# Side-chain replacements in a minibinder against a Thalassospira Aha1-like protein

The starting design was a helical minibinder of 72 residues that rested mainly on loops of its target, the Activator of Hsp90 ATPase homologue 1/2-like C-terminal domain-containing protein from Thalassospira. All structures and outcomes here were predicted computationally, with no experimental check.

Target sequence: MSTKTFVALRVECDPETAFETFITDIDHWWKQGPRNRLIGIRPGIMQFAQKDGTYVIQEADKRRPDFVIEAGKVTRFEPGKRLTFDWRWPAATDDEPATIVDIRFAPAGDQTRITLEHLGLEKLSAAHPARNGLNDNRFKPMMTQYWQAHLVSLRNRIKTLHTQSGDAC

Starting binder: SKDMAAIYYSINRLGLSTPNKEYIEMILEILDKSKNLREMLEGIEKLAEAVKDDPKFVKKVEEVVAEAKRRL

In silico complex, binder last:
Amino acid sequence: MSTKTFVALRVECDPETAFETFITDIDHWWKQGPRNRLIGIRPGIMQFAQKDGTYVIQEADKRRPDFVIEAGKVTRFEPGKRLTFDWRWPAATDDEPATIVDIRFAPAGDQTRITLEHLGLEKLSAAHPARNGLNDNRFKPMMTQYWQAHLVSLRNRIKTLHTQSGDAC
Amino acid sequence: SKDMAAIYYSINRLGLSTPNKEYIEMILEILDKSKNLREMLEGIEKLAEAVKDDPKFVKKVEEVVAEAKRRL
């Protein structure tokens, strides 16, 4: 039994397509609702945006698109192979360390095995806003379930796109 | 800015902390109309006064006021 923040599943397309869909379709598959979106009680648009020679992951307010909330910054971008980004919560103080999300895409026959690790969660202070009062025994499994649900959503998006296009992924 | 995003996030979390529709509407107004961190602070200070008779919720609002002041 693992206490690791680790998720794995298979998606029905090649690694390059899975990687591209993760990035370009993020607003379609990133789950809705106040626990999943940064803007919470308002409508937002999740996106990867170019900034300072890399990508950032951000949510823009649909009603105030001049305001964006940056969730993370890409530190490794290897199309079809690996996506690594830091992950921050906006209310965290500058003293709090960022966490790291590391995603790998590997061929599995004509499909792709996606693995995701979320590192550094134990380093967040007890008062860190992301914990919402949860200790490590509750917080780490909650984050595992969070990422599992998001990767399942990505898998469903890929399946929908595969069916619409008729492509054998 | 980073500070404005942080306070925007905190104000959104206040909206998740109450079932009261009038409080939620006040929060949405702050988010719709504030142009900068100073205006956000003014909005949440006004909210704190409006909800002062709800001691559990006003405490949460005052925590966001204090955070906004610290970032100014």

Along the binder's first helix, M4, Y8, Y9 and L16 met largely nonpolar target residues, N12 hydrogen-bonded to the target's backbone, and K2 paired with target D94. On the second helix, L28 lay against target I41 and R42, while D32 formed salt bridges with target R42 and R63.

## L31→I

Binder L31, in the second helix, only grazed target I41, R42 and R64. With isoleucine there, predicted affinity increased greatly, and this variant became the parent sequence, the basis for further replacements.

I31 settled against target R64 and F67 and made a backbone hydrogen bond to R64. Isoleucine branches closer to the backbone than leucine, a shape that probably fitted this spot better.

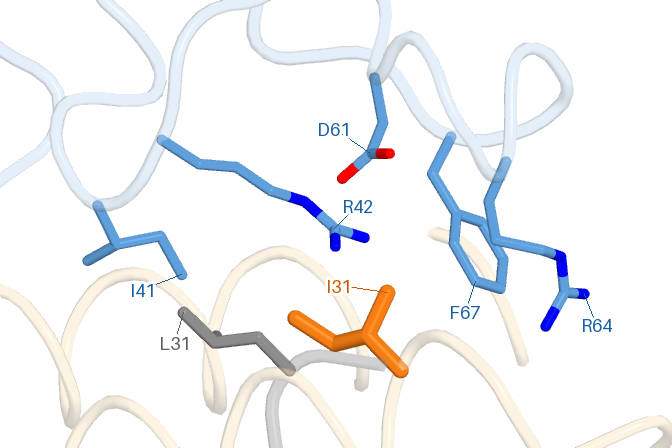
L31→I, with the old side chain in gray, the new one in orange, and target I41, R42, D61, R64 and F67 in blue. The close-ups each come from a single predicted structure, whose polar contacts are dashed; only those that persist from model to model count as bonds in the text.

## Y9→K

In the first helix, Y9 touched target I69 and P90 and hydrogen-bonded to the P90 backbone. The lysine variant was more likely to bind, by the model, and was carried forward.

K9 kept only the I69 contact, while binder R13 gained a hydrogen bond to the backbone of target A92. A flexible, positive side chain may have suited the neighborhood of target D94.

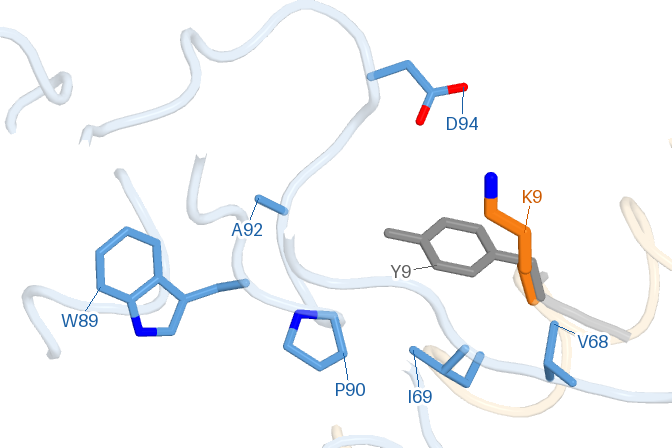
Y9→K beside target I69, P90, A92 and D94.

## L28→F

Binder L28 leaned on target I41 and R42. Phenylalanine left predicted affinity about the same, so leucine stayed. The ring reached the same two residues, suggesting that its extra bulk had little to add.

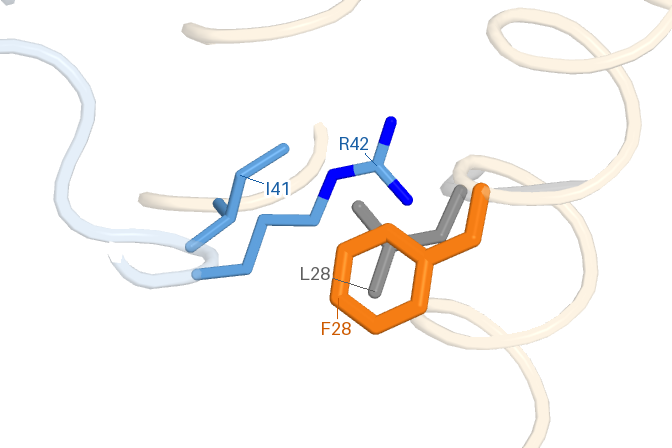
L28→F with target I41 and R42.

## D32→Q

Binder D32 paired with target R42 and R63, though it also sat near the negative charge of target D61. Predicted affinity decreased sharply with glutamine, and the replacement was dropped.

Q32 touched target R63 and made a backbone hydrogen bond to R64, but both salt bridges were gone. Attraction to the arginines apparently outweighed any repulsion from D61.

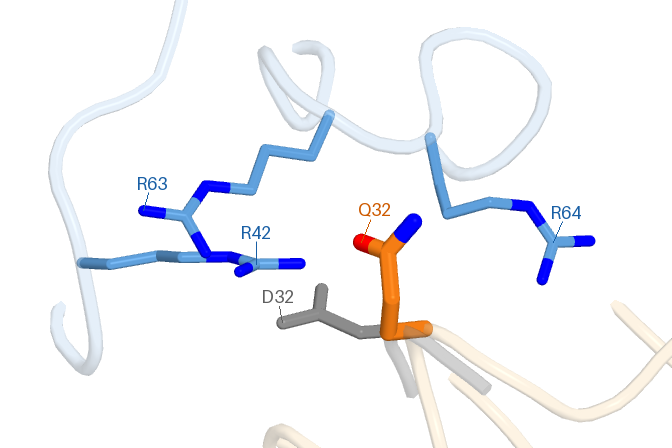
D32→Q with target R42, R63 and R64.

## L16→F

L16, in the first helix, contacted target G40 and I41. Replacing it with phenylalanine increased predicted affinity, and F16 joined I31 and K9 in the parent sequence.

The ring spanned two target loops, touching P34, L38, I39 and G40 in one and P90 and A91 in the other. Binder Y8 gained a hydrogen bond to target D61, and binder N12 shifted its bonds to the backbone of target L38 and G40. Aromatic rings sit well against prolines, and this one probably filled space that leucine had left open.

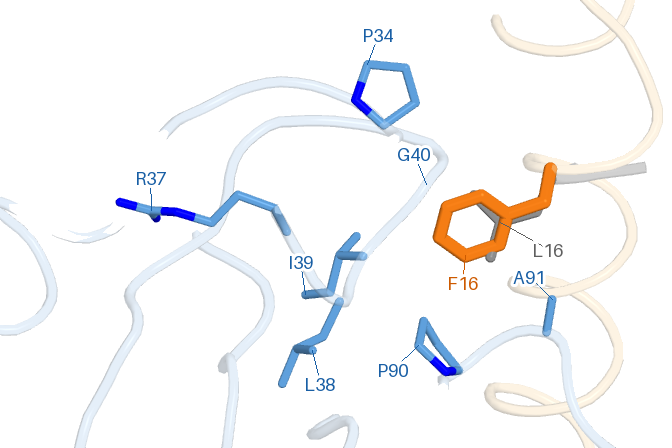
L16→F among target P34, L38, I39, G40, P90 and A91.

## D32→E

This replacement lengthened the acidic binder side chain that bridged target R42 and R63. By the model, the variant was less likely to bind, and aspartate was retained.

E32 kept the salt bridge to R42 but merely touched R63. Charge alone seemed insufficient, with the shorter aspartate better placed to engage both arginines.

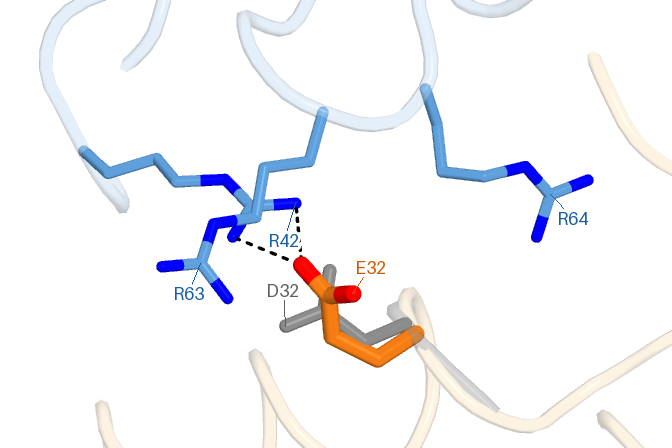
D32→E near target R42, R63 and R64.

## I24→L

I24, in the second helix, rested on target I41. Predicted affinity was essentially unchanged with leucine, and the parent sequence stood. L24 met the same residue, as binder Y8 now did too, so either branching pattern appeared to serve here.

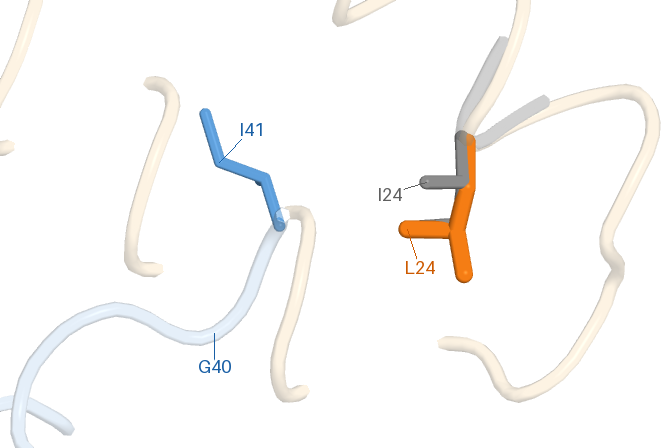
I24→L next to target G40 and I41.

## Y8→Q

Binder Y8 hydrogen-bonded to target D61 and lay against D61, F67 and I69. The model rated the glutamine variant much less likely to bind, and it was set aside.

Q8 reached only F67. Binder M4 and M40 also lost touch with target F67, and binder K9 with target I69, suggesting that the tyrosine helped seat its neighbors.

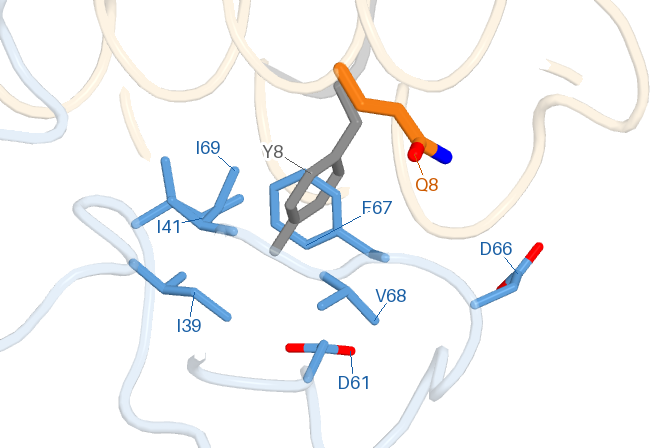
Y8→Q with target D61, F67 and I69.

## I31→D

Binder I31 nestled against target R64 and F67, with a backbone hydrogen bond to R64. Aspartate brought a large decrease in predicted affinity and was not kept.

No reliable bound arrangement emerged, so new contacts could not be assigned. A plausible cause was the loss of nonpolar contact with F67, together with a negative charge placed near target D61.

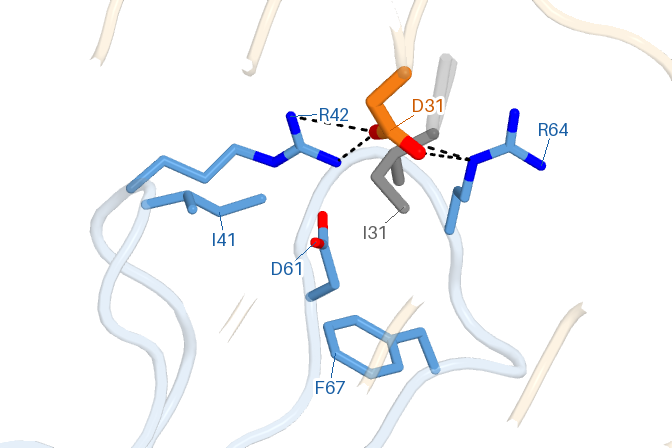
I31→D among target I41, R42, D61, R64 and F67.

## I31→E

Glutamate, a longer acid, took the place of the same isoleucine beside target R64 and F67. This variant was far less likely to bind, by the model, and I31 remained.

Again the binder could not be placed with confidence. Extra reach apparently did not make a charged group a substitute for hydrocarbon, even with arginines nearby.

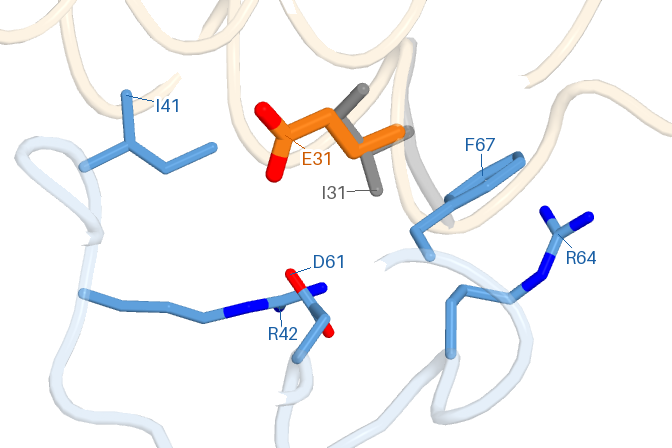
I31→E, overlaid on the parent's pose, with target I41, R42, D61, R64 and F67.

## Y8→K

Lysine replaced the binder tyrosine that contacted target D61, F67 and I69. Predicted affinity decreased steeply, leaving the parent sequence as it was.

The model gave no dependable complex. Lysine could in principle pair with D61, but this result and the glutamine one both pointed to a need for the broad ring.

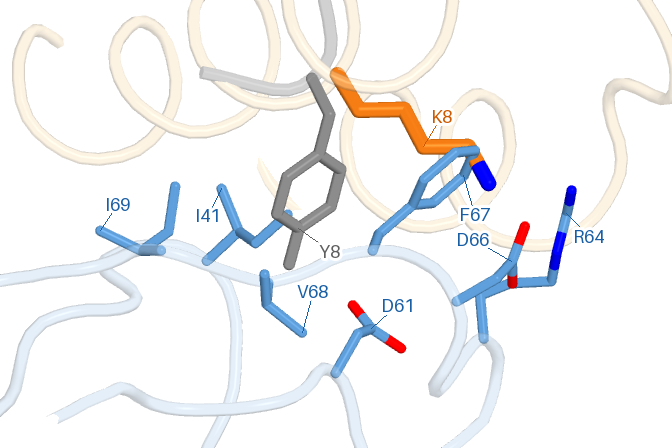
Y8→K, overlaid on the parent's pose, with target D61, F67 and I69.

## R13→D

R13, in the first helix, touched target A91, hydrogen-bonded to the A92 backbone and formed a salt bridge with D94. The aspartate variant was about as likely to bind, by the model, and was not adopted.

D13 retained only the A91 contact, and binder K9 lost its own salt bridge to target D94. The contacts did not explain why these losses cost so little.

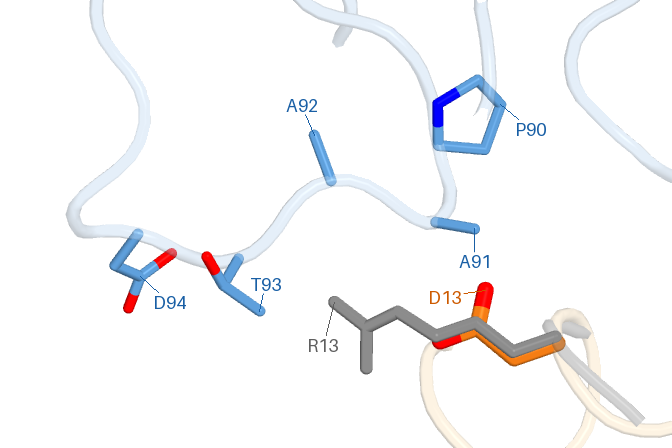
R13→D along target P90, A91, A92, T93 and D94.

## D32→L

Here the binder's partner for target R42 and R63 was exchanged for a nonpolar residue of similar shape. Predicted affinity decreased greatly, so D32 stayed.

L32 touched R63 but could form no salt bridge, and binder I31 lost its packing against target R64. Both neutral replacements had fared far worse than their parents, supporting a role for the negative charge.

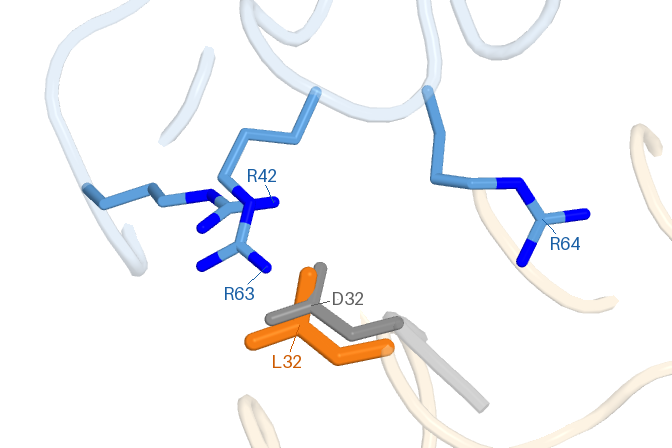
D32→L beside target R42, R63 and R64.

## L28→F alongside F16

Binder L28, still against target I41 and R42, was again replaced by phenylalanine, now in a parent sequence carrying F16. This time predicted affinity decreased, and leucine was retained.

F28 met the same residues, and binder Y8 gained a contact with target V68. Nothing in those contacts accounted for the decrease.

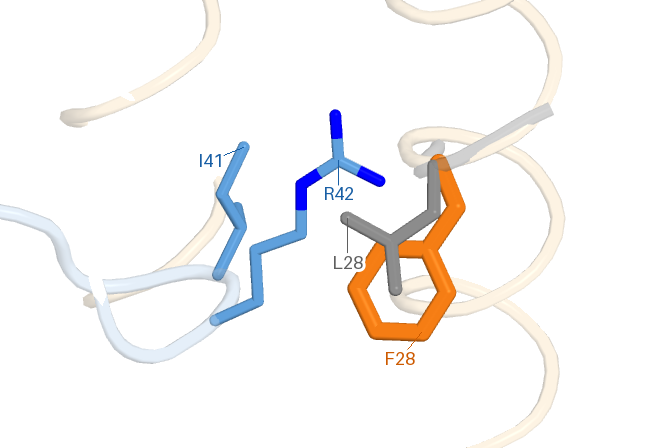
L28→F shown against target I41 and R42.

## I31→H

Histidine put a polar ring where binder I31 had met target R64 and F67. The model found this variant much less likely to bind, and it was discarded.

H31 preserved those contacts and hydrogen-bonded to target D61. However, binder Y8 lost its bond to D61, and binder M40 its contact with F67. The new bond may have come at the tyrosine's expense, at a site that seemed to prefer isoleucine's nonpolar shape.

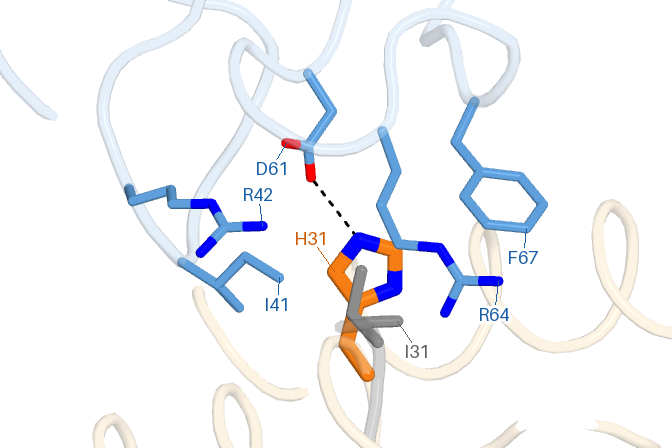
I31→H with target I41, R42, D61, R64 and F67.

## N12→H

N12, in the first helix, hydrogen-bonded to the backbone of target L38 and G40 and touched I39 and I69. A large decrease in predicted affinity followed its replacement with histidine, so asparagine stayed.

H12 lost the G40 bond, binder F16 lost contact with target P34 and L38, and binder Y8 no longer bonded to target D61. The bulkier ring probably could not match the amide's fit against the loop.

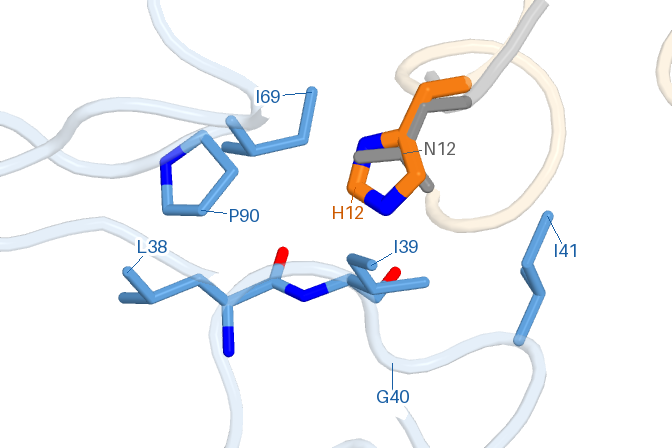
N12→H near target L38, I39, G40 and I69.

## M4→R

M4, early in the first helix, lay against target F67. Arginine made binding less likely, by the model, and was not carried forward.

R4 still reached F67 but brought a positive charge close to target R64, and binder M40 lost its F67 contact. Repulsion between the arginines was a likely contributor.

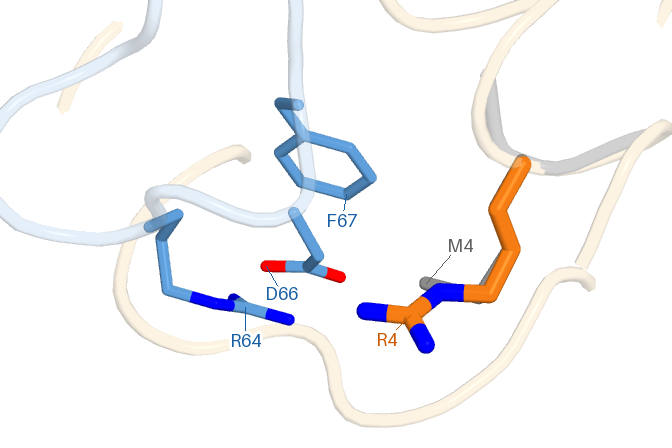
M4→R beside target R64, D66 and F67.

## The final design and what the predictions favored

The best design combined L31→I, Y9→K and L16→F. Its predicted affinity was far above that of the start, and its interface was modelled with confidence.

Final binder: SKDMAAIYKSINRLGFSTPNKEYIEMILEIIDKSKNLREMLEGIEKLAEAVKDDPKFVKKVEEVVAEAKRRL

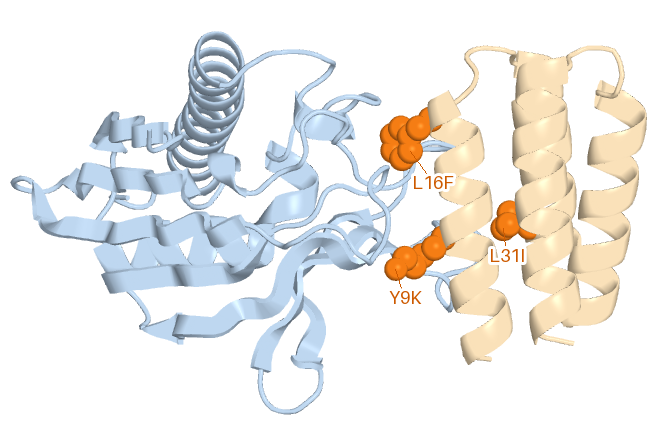
The final complex, with the target in pale blue, the binder in pale orange, and the side chains from Y9→K, L16→F and L31→I as orange spheres.

The predictions favored a binder with closely fitting nonpolar contacts: isoleucine at 31 against target R64 and F67, phenylalanine at 16 between the target's P34 and P90 loops, and tyrosine at 8 across target D61, F67 and I69. They also favored two short polar side chains, asparagine at 12 for the target's loop backbone and aspartate at 32 for target R42 and R63. Lysine was preferred to tyrosine at 9, while binder positions 13 and 24 each tolerated the one replacement tried.

The choices to avoid in the binder, by these predictions, were acids, histidine or leucine at 31, glutamine or lysine at 8, histidine at 12, a neutral or longer side chain at 32, arginine at 4, and phenylalanine at 28 once F16 was present.